The surface covered by this nanobody was a largely helical patch on a peptidase C51 domain-containing protein from Neisseriaceae, where hydrophobic side chains lay among charged and polar ones. Every structure here was computed, and every statement about binding came from calculation rather than experiment.

Target sequence, possibly one domain of the protein: MKLKKIIVSLAVLLTLPTCSTARTQTEPAVTRSNQSIRQSNSATTYQDYDLLSVILRAEQSSSGKVRDVLATTRQMSLTERAIVKGGCWDYLDAAWTRAGVPRNARVTTFKGNIKGEFVNPNELRAGDWIYHVNYSYNNIEHSGMFIGWVDKSKRLGVTLSYAGSNRKEPARYKVYDLSGVYNIMRAS

Starting nanobody (VHH): DVQLVESGGGLVNPGGSLRLSCAASGRTSSLKLMGWFRQAPGKEREFVVAIFNGLGAFDAVSLEGRFTISRDNAKNTVYLQINSLRPEDTAVYYCASPRGSDLNGLIRPSAWDYWGQGTLVTVSS

Modelled complex:
């Protein structure tokens, strides 16, 4: 007699962080959904067109599940203007699952440290689910989905960012200083 | 200083096809994005599809690939090919372009500055 036991180490560290908590604090709610910020303005206008070109090039140059997550998140953010309960992790989890990349199909391709173990920019690929230092707000953690570079030499990249369902706004494409990317999951 | 003129609307049978045209004139060199909206009777204007100059297109989820946008740079003209027409596609179709826009709100008509007068597509029921 003797069937040996199985030790189940349940390491359910549900520290699945939302995006940046500062994100939800530094981005005031979009209460002006009724007003057209869209004609602001010459600098913002050109940057918006640059973002769209980066988004479309990333999707067109990708294939398989990577293209699927890029297309799904674009559709959810720009077309559906989806609000997903929770934070940015919940948003990307919903989007990746919808695109056919459930949690067990996600591959960590780089795992460093917010205190200085950062990825080489050449390792970032369109569609990467990243965690990075938010240099514009007290160097706290921020997460989103990397799309592509606006200016790779300055490490300025387009990232899809979701501020959380309490903000009542969809995810947005924004430019970040991506010098401090320390974690990458990929939909390969 | 930009004018958009649609053409090609008409009456078609279900399952048929139409090709709409949108000719742009004036200061067209600044037009990076052109797109189509439609307005069915009693409904709000809704986004259909857009094309970014020199890149590609994106469309509304519900269109099931039946709508294809293309462009002729030499003529400053954008085309909308509508296939497998259904009665619910009956609408006035508008060509539009933003002067500058918030990318994160492009499905809303308020994000678009230049509009054509519209061309009516009627699909018999």
């Amino acid at each position: 007699m003797k069937l040996k036991k199985i030790i189940v180490s349940l390491a359910v560290l549900l520290t699945l962080p939302t995006c940046s908590t500062a994100r939800t604090q530094t981005e005031p709610a979009v209460t002006r959904s009724n007003q057209s910020i869209r004609q602001s303005n010459s600098a913002t206008t050109y940057q918006d067109y640059d973002l769209l070109s980066v988004i479309l090039r990333a999707e067109q140059s990708s294939s398989g599940k990577v293209r699927d997550v890029l297309a799904t998140t674009r559709q959810m953010s720009l077309t559906e203007r989806a609000i997903v309960k929770g934070g940015c992790w919940d948003y990307l989890d919903a989007a990746w699952t919808r695109a056919g990349v459930p949690r067990n199909a996600r591959v960590t391709t780089f795992k460093g440290n917010i205190k200085g173990e950062f990825v080489n920019p050449n390792e970032l690929r369109a569609g990467d689910w990243i965690y990075h230092v938010n240099y514009s707000y007290n160097n706290i953690e921020h997460s989103g989905m990397f799309i592509g570079w606006v200016d790779k030499s300055k490490r300025l990249g387009v990232t899809l960012s979701y501020a959380g369902s309490n903000r009542k706004e969809p995810a947005r494409y924004k430019v970040y200083d991506l010098s401090g990317v320390y974690n990458i999951m990929r939909a390969s | 200083d930009v004018q958009l003129v649609e053409s090609g609307g008409g009456l078609v049978n279900p399952g048929g096809s139409l090709r709409l045209s949108c000719a742009a004139s004036g200061r067209t060199s600044s037009l990076k994005l052109m797109g189509w909206f439609r307005q069915a009777p009693g409904k709000e204007r809704e986004f259909v599809v857009a094309i970014f100059n020199g890149l590609g297109a994106f469309d509304a989820v519900s269109l099931e690939g039946r709508f294809t946008i293309s462009r002729d740079n030499a003529k400053n003209t954008v085309y909308l090919q509508i296939n497998s027409l259904r009665p619910e596609d009956t609408a006035v179709y508008y060509c539009a372009s933003p002067r500058g826009s918030d990318l994160n709100g492009l499905i809303r008509p308020s994000a678009w500055d230049y509009w054509g007068q519209g061309t009516l597509v009627t699909v018999s029921s």

Residues were numbered sequentially along each chain, not by an antibody scheme. Each step mutated the running best and was compared with it. The first running best was the starting design, which could not be placed reliably on the target.

Step 1, R108→G in the binder's CDR3, decreased predicted affinity. It removed a long, positively charged side chain and allowed the backbone more freedom. Neither version had a dependable pose, so contacts could not explain the loss.

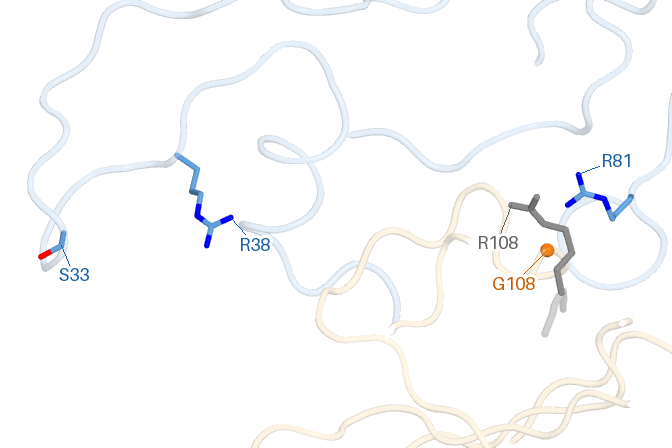
R108→G near target S33, R38 and R81, with the old side chain in gray, the new one in orange and target residues in blue, as in all the close-ups. Throughout, dashed lines are the polar contacts of just the one model drawn; the text goes by what most predictions agree on, which may be fewer bonds.

Step 2, L55→N in CDR2, was predicted to diminish binding. A polar amide replaced a hydrophobic side chain of similar size, but the binder's position stayed uncertain and the cause could not be traced.

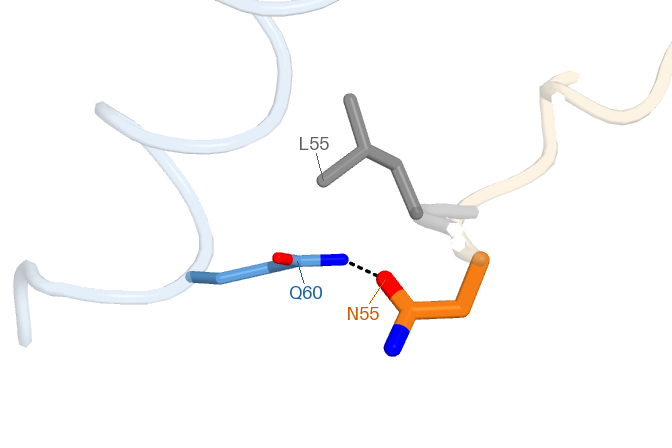
L55→N near target Q60, with the old binder laid onto the new pose.

In step 3, S101→K/N104→G/A111→S lowered predicted affinity. Together these CDR3 mutations added a positive charge, removed an amide and introduced a hydroxyl. No reliable pose emerged, no single mutation could be blamed, and the starting design remained the running best.

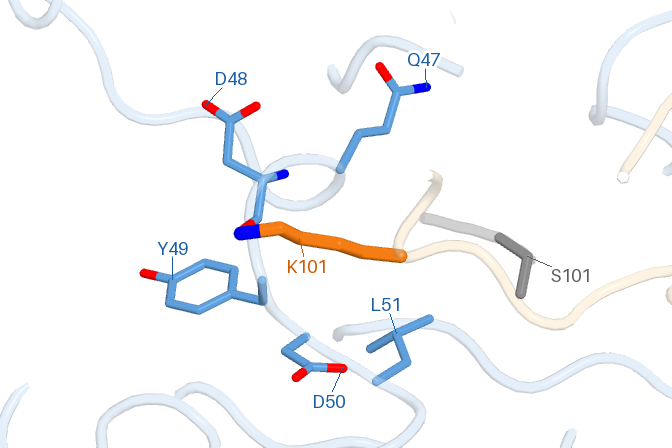
S101→K near target Q47, D48, Y49, D50 and L51, with the old binder laid onto the new pose.

Step 4, L55→V in CDR2, produced a large increase in predicted affinity and became the running best. The binder now had a well-defined pose, with V55 resting against target L56 and R57. Valine is shorter than leucine and branches closer to the backbone, which may have suited the loop in this particular sequence. With no trustworthy earlier pose for comparison, that remained a guess.

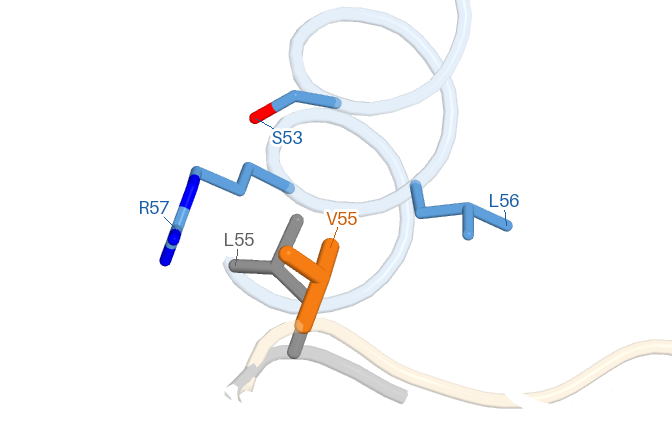
L55→V with target S53, L56 and R57.

Step 5, K32→L/D59→M/I107→Y, was predicted to diminish binding greatly. In the running best, K32 in CDR1 had leaned on target Y49, D59 in CDR2 had only grazed target T79, and I107 in CDR3 had sat against target T79 and R81. With two charges removed and the isoleucine enlarged to an aromatic ring, the binder no longer had a convincing placement. The mutations' separate shares in this were unknown.

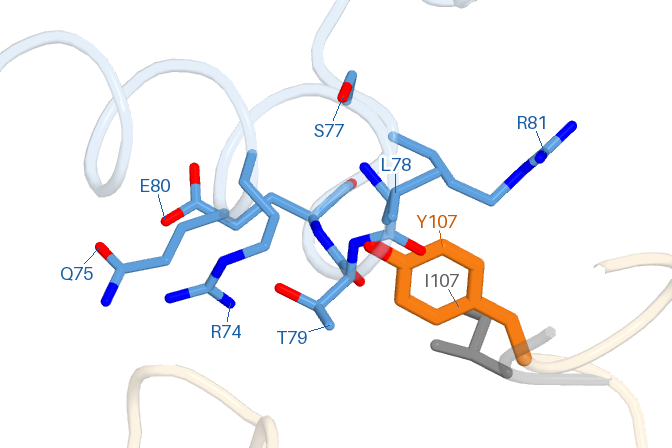
I107→Y beside target R74, L78, T79 and R81, with the variant laid onto the earlier pose.

Step 6, N104→D in CDR3, was predicted to boost binding and was carried forward. The asparagine had made a backbone hydrogen bond to target R81 and lain against target R172. Aspartate kept these contacts and added salt bridges to both arginines, while binder S101 came into contact with target D48. Because aspartate has nearly the shape of asparagine, the likely benefit was a negative charge placed beside positive ones without disturbing the fit.

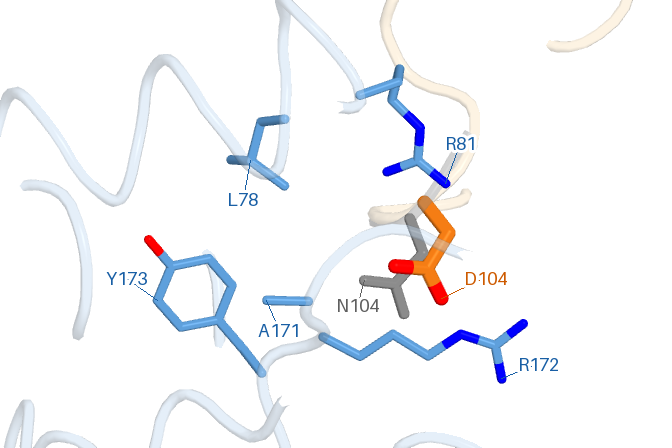
N104→D with target L78, R81, R172 and Y173.

With step 7, F52→M/G56→N/F58→R, predicted affinity decreased sharply. In CDR2, F52 had covered target Y49, L52, S53 and L56, F58 had lain on target L52 and L56, and G56 had just brushed target L56 and Q60. The variant could not be placed with confidence. Taking both aromatic rings off the target's leucines and bringing in a charge was a plausible cause, though the mutations were not tested apart.

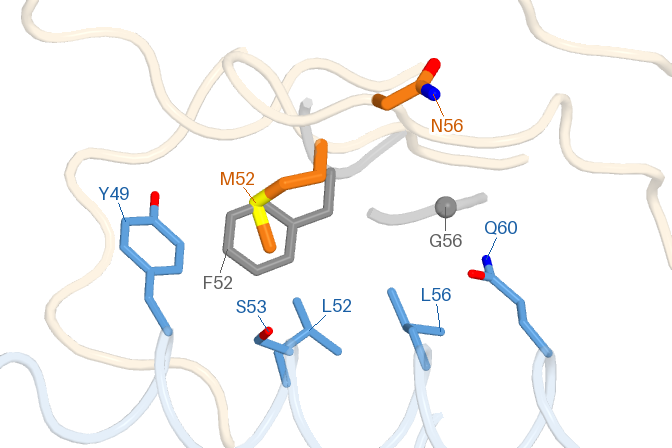
F52→M and G56→N near target Y49, L52, S53, L56 and Q60, with the variant laid onto the earlier pose.

Step 8, F52→D alone, also brought a large decrease in predicted affinity. The ring's contacts with target Y49, L52, S53 and L56 gave way to an uncertain pose. In this sequence, a small charged side chain apparently could not make up for the lost hydrophobic cover.

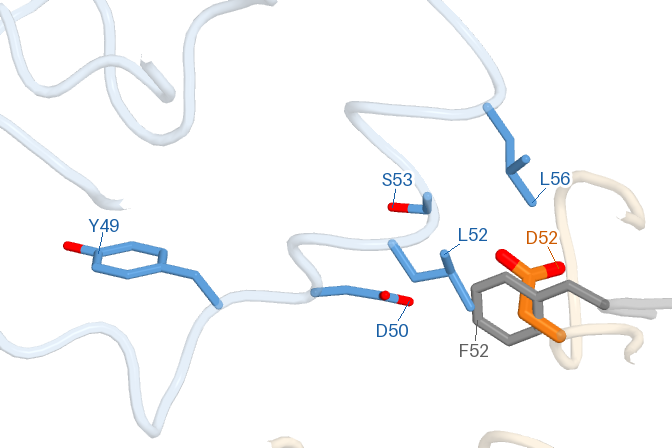
F52→D with target Y49, D50, L52, S53 and L56.

Step 9, V55→W/D59→F/L103→I, was predicted to diminish binding severely. Binder V55 had touched target L56 and R57 and made a backbone hydrogen bond to Q60, whereas D59 had hardly reached target T79. L103 in CDR3 had nestled among target D48, L51, L52, I55, L78 and Y173, with a backbone hydrogen bond to D48. No dependable pose remained. Either the bulky new rings in CDR2 or the altered branching at position 103 could have spoiled the fit.

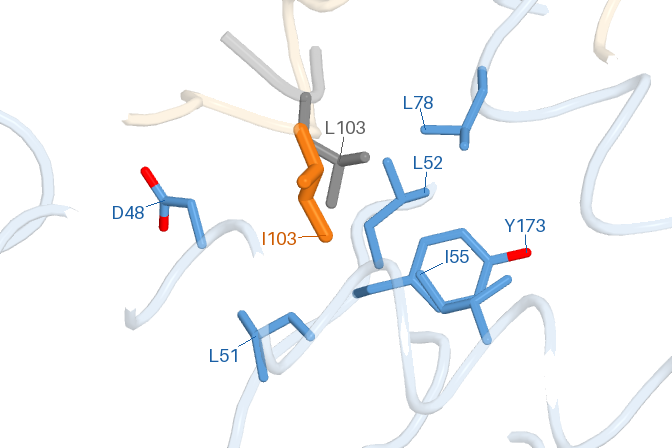
L103→I with target D48, L51, L52, I55, L78 and Y173.

In step 10, F52→H caused a steep drop in predicted affinity, although the binder kept a defined pose. Histidine hydrogen-bonded to target D50 and touched D50, L52 and S53, but lacked the phenylalanine's contacts with target Y49 and L56. Binder K32 and L33 also lost Y49, and S101 lost target D48, while V55 gained contact with target S53. The new hydrogen bond seemingly did not repay the packing given up.

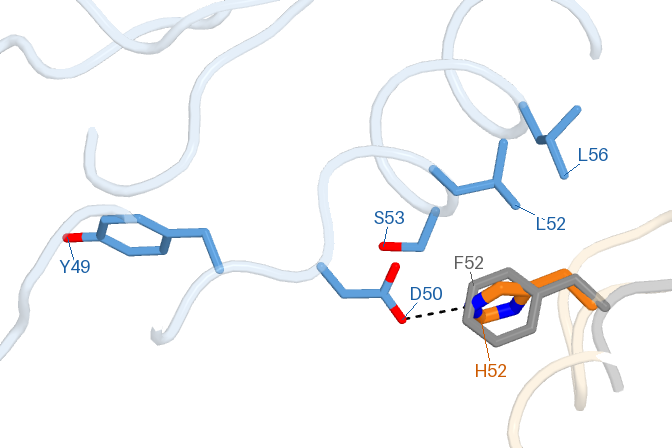
F52→H with target Y49, D50, L52, S53 and L56.

Step 11, L33→I in CDR1, was predicted to diminish binding strongly. The leucine had lain against target Y49 and L52, and with isoleucine the binder's placement became unreliable. The two side chains are isomers of similar hydrophobicity, so the position probably depended on shape.

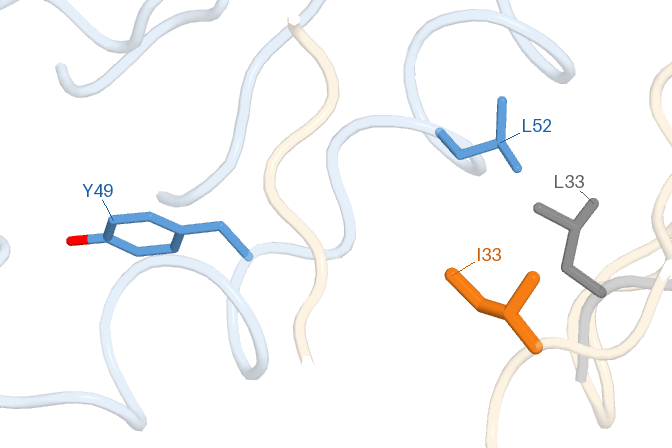
L33→I with target Y49 and L52.

Step 12, F52→D/V55→L/G100→T, increased predicted affinity and became the running best, with D104 retained. Binder D52 kept contact with target L56 and formed a salt bridge with R57, giving up the ring's contacts with Y49, L52 and S53. Binder L55 kept the backbone hydrogen bond to target Q60 but not the valine's packing on L56 and R57. In CDR3, G100 had skimmed target Y49, and T100 made no lasting contact.

The changes spread further. Binder K32 gained a salt bridge with target D50, G54 a backbone hydrogen bond to target Q60, and F58 a contact with target R74. Meanwhile K32 and L33 left target Y49, and S101 left target D48. Polar pairings thus replaced some of the packing. Since F52→D alone had been strongly unfavorable in step 8, its effect evidently depended on one or both accompanying mutations, and the gain belonged to the combination.

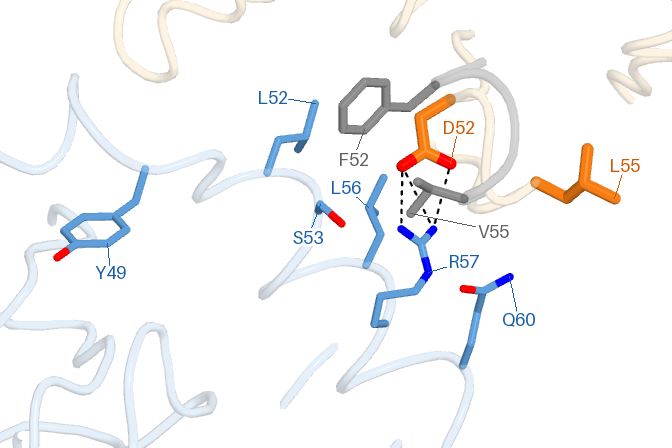
F52→D and V55→L with target Y49, L52, S53, L56, R57 and Q60.

Step 13, I107→F in CDR3, led to a large decrease in predicted affinity. The isoleucine had rested on target T79, and the phenylalanine reached R74 and L78 as well. However, the pose shifted, breaking the salt bridge from binder K32 to target D50 and the backbone hydrogen bonds from binder G54 and L55 to target Q60. The larger ring appeared to win local contact by displacing the other loops.

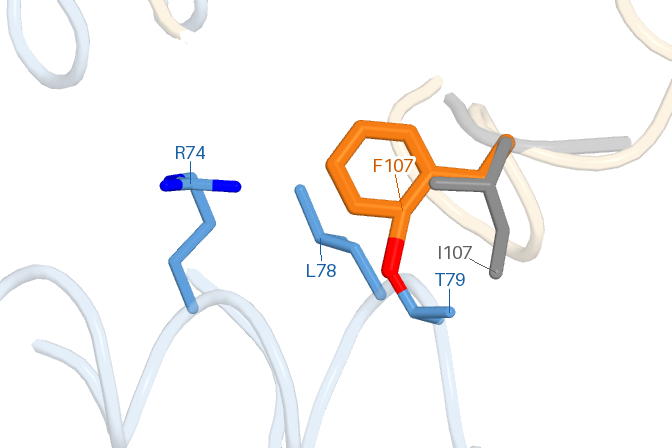
I107→F with target R74, L78 and T79, with the old binder laid onto the new pose.

Step 14, L55→Y in CDR2, left predicted affinity about the same, and the running best kept its leucine. Both residues bonded to target Q60 through the backbone. Side-chain identity had mattered here in the starting design, but in this arrangement the main chain seemed to do the work, leaving room for a larger residue.

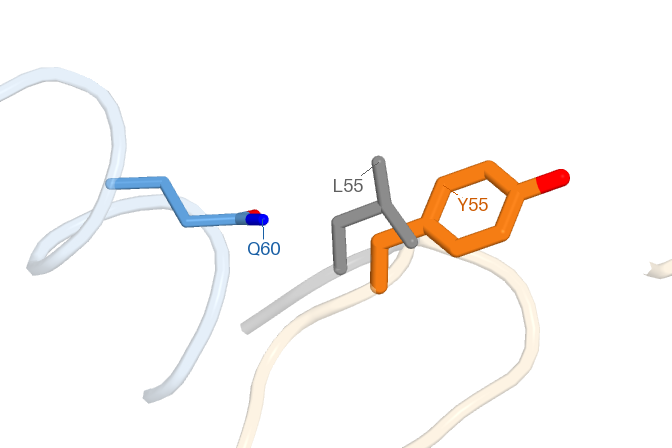
L55→Y with target Q60.

Step 15, G54→H in CDR2, was predicted to diminish binding greatly. Glycine had supplied a backbone hydrogen bond to target Q60, and the histidine variant had no reliable pose. Lacking a side chain, glycine can approach a surface closely and adopt backbone angles that strain other residues. Either property may have been needed here.

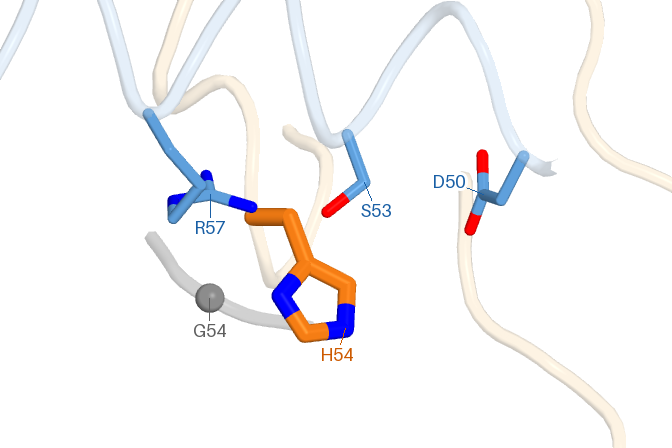
G54→H near target D50, S53 and R57, with the variant laid onto the earlier pose.

In step 16, L103→E in CDR3 sharply reduced predicted affinity. The leucine had been surrounded by target L51, L52, I55, L78 and Y173, and without it the binder could not be positioned confidently. Glutamate would probably have had to shed its water to enter this hydrophobic site, with no positive partner among those residues.

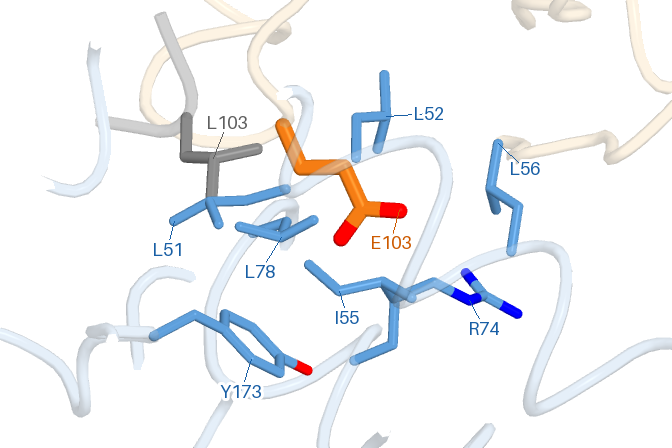
L103→E among target L51, L52, I55, L78 and Y173, with the variant laid onto the earlier pose.

Step 17, D104→G in CDR3, was predicted to diminish binding heavily. In the running best, the aspartate had held target R81 through a salt bridge and a backbone hydrogen bond. The glycine variant took a different pose, in which position 104 only brushed target S77, L78, P170, A171 and R172. Losing the charge and loosening the loop probably both contributed, since the neutral asparagine had supported a pose before step 6.

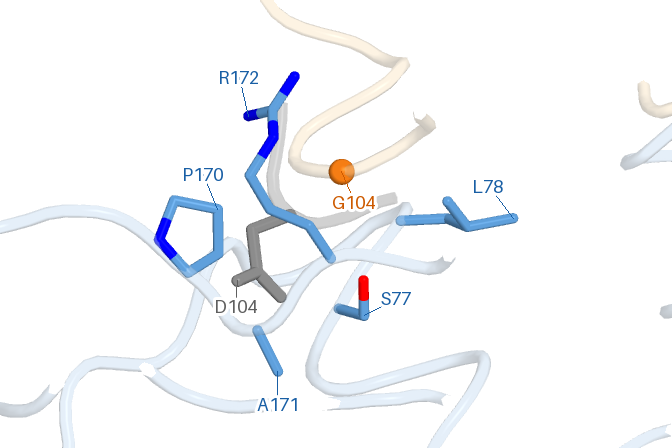
D104→G near target S77, L78, P170, A171 and R172, with the old binder laid onto the new pose.

With step 18, G54→Y in CDR2, predicted affinity decreased by a wide margin. As with histidine, the glycine's backbone hydrogen bond to target Q60 gave way to an uncertain pose. The shared result suggested that this position could not accommodate a bulky ring, although small side chains were not tried.

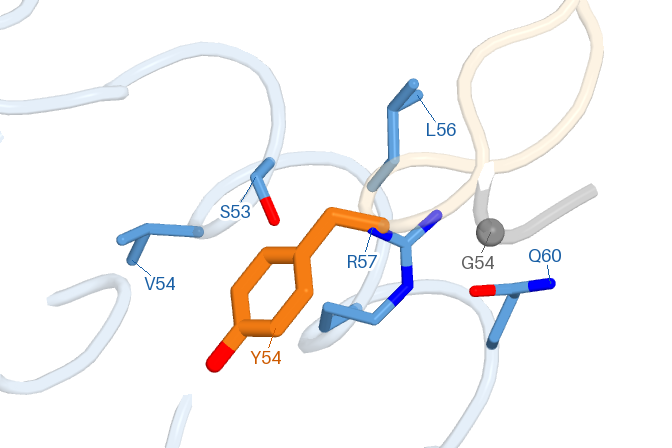
G54→Y near target S53, V54, L56, R57 and Q60, with the variant laid onto the earlier pose.

The best design overall was the one from step 12. It differed from the start by F52→D/G100→T/N104→D, position 55 having passed through valine and returned to leucine. Its modelled interface was confident, and its predicted affinity was far above that of the starting design.

Final nanobody: DVQLVESGGGLVNPGGSLRLSCAASGRTSSLKLMGWFRQAPGKEREFVVAIDNGLGAFDAVSLEGRFTISRDNAKNTVYLQINSLRPEDTAVYYCASPRTSDLDGLIRPSAWDYWGQGTLVTVSS

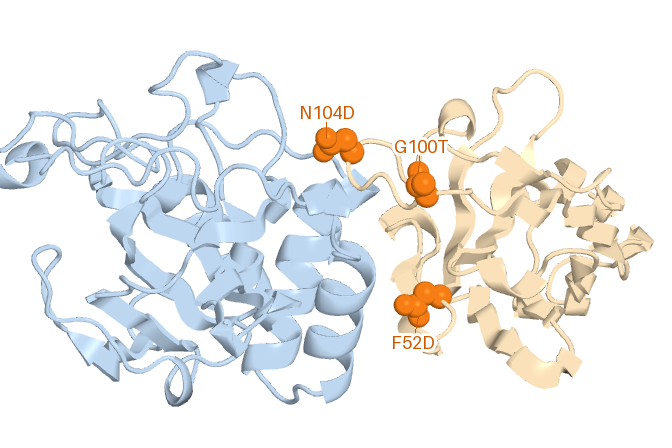
The whole final complex, with the target in pale blue, the binder in pale orange and the side chains that differ from the start as orange spheres.

For this target, the predictions favored a closely fitted hydrophobic center with matched charges around it. Binder L103 filled the site formed by target L51, L52, I55, L78 and Y173. Binder L33, S101 and L106 also met target L52, and F58 spanned target L52, L56 and R74. Medium-sized aliphatic residues lay alongside, with binder I107 on target T79 and framework V61 on target Q75 and E80. V61 and L106 were never mutated, and F58 and S101 changed only in combinations, so their importance was inferred from contacts.

At the rim, the predictions favored an acidic residue at binder position 104 facing target R81, the charge pairing best supported by single mutations. Binder K32 paired with target D50, and D52 with target R57, although D52 was favorable only in company with L55 and T100. The backbone at binder positions 54 and 55 engaged target Q60, with glycine preferred at 54 and either leucine or tyrosine accepted at 55. The changes to avoid were a charge at 103, glycine at 104, bulky rings at 54 or 107, isoleucine at 33, and a lone swap of the phenylalanine at 52 for aspartate or histidine.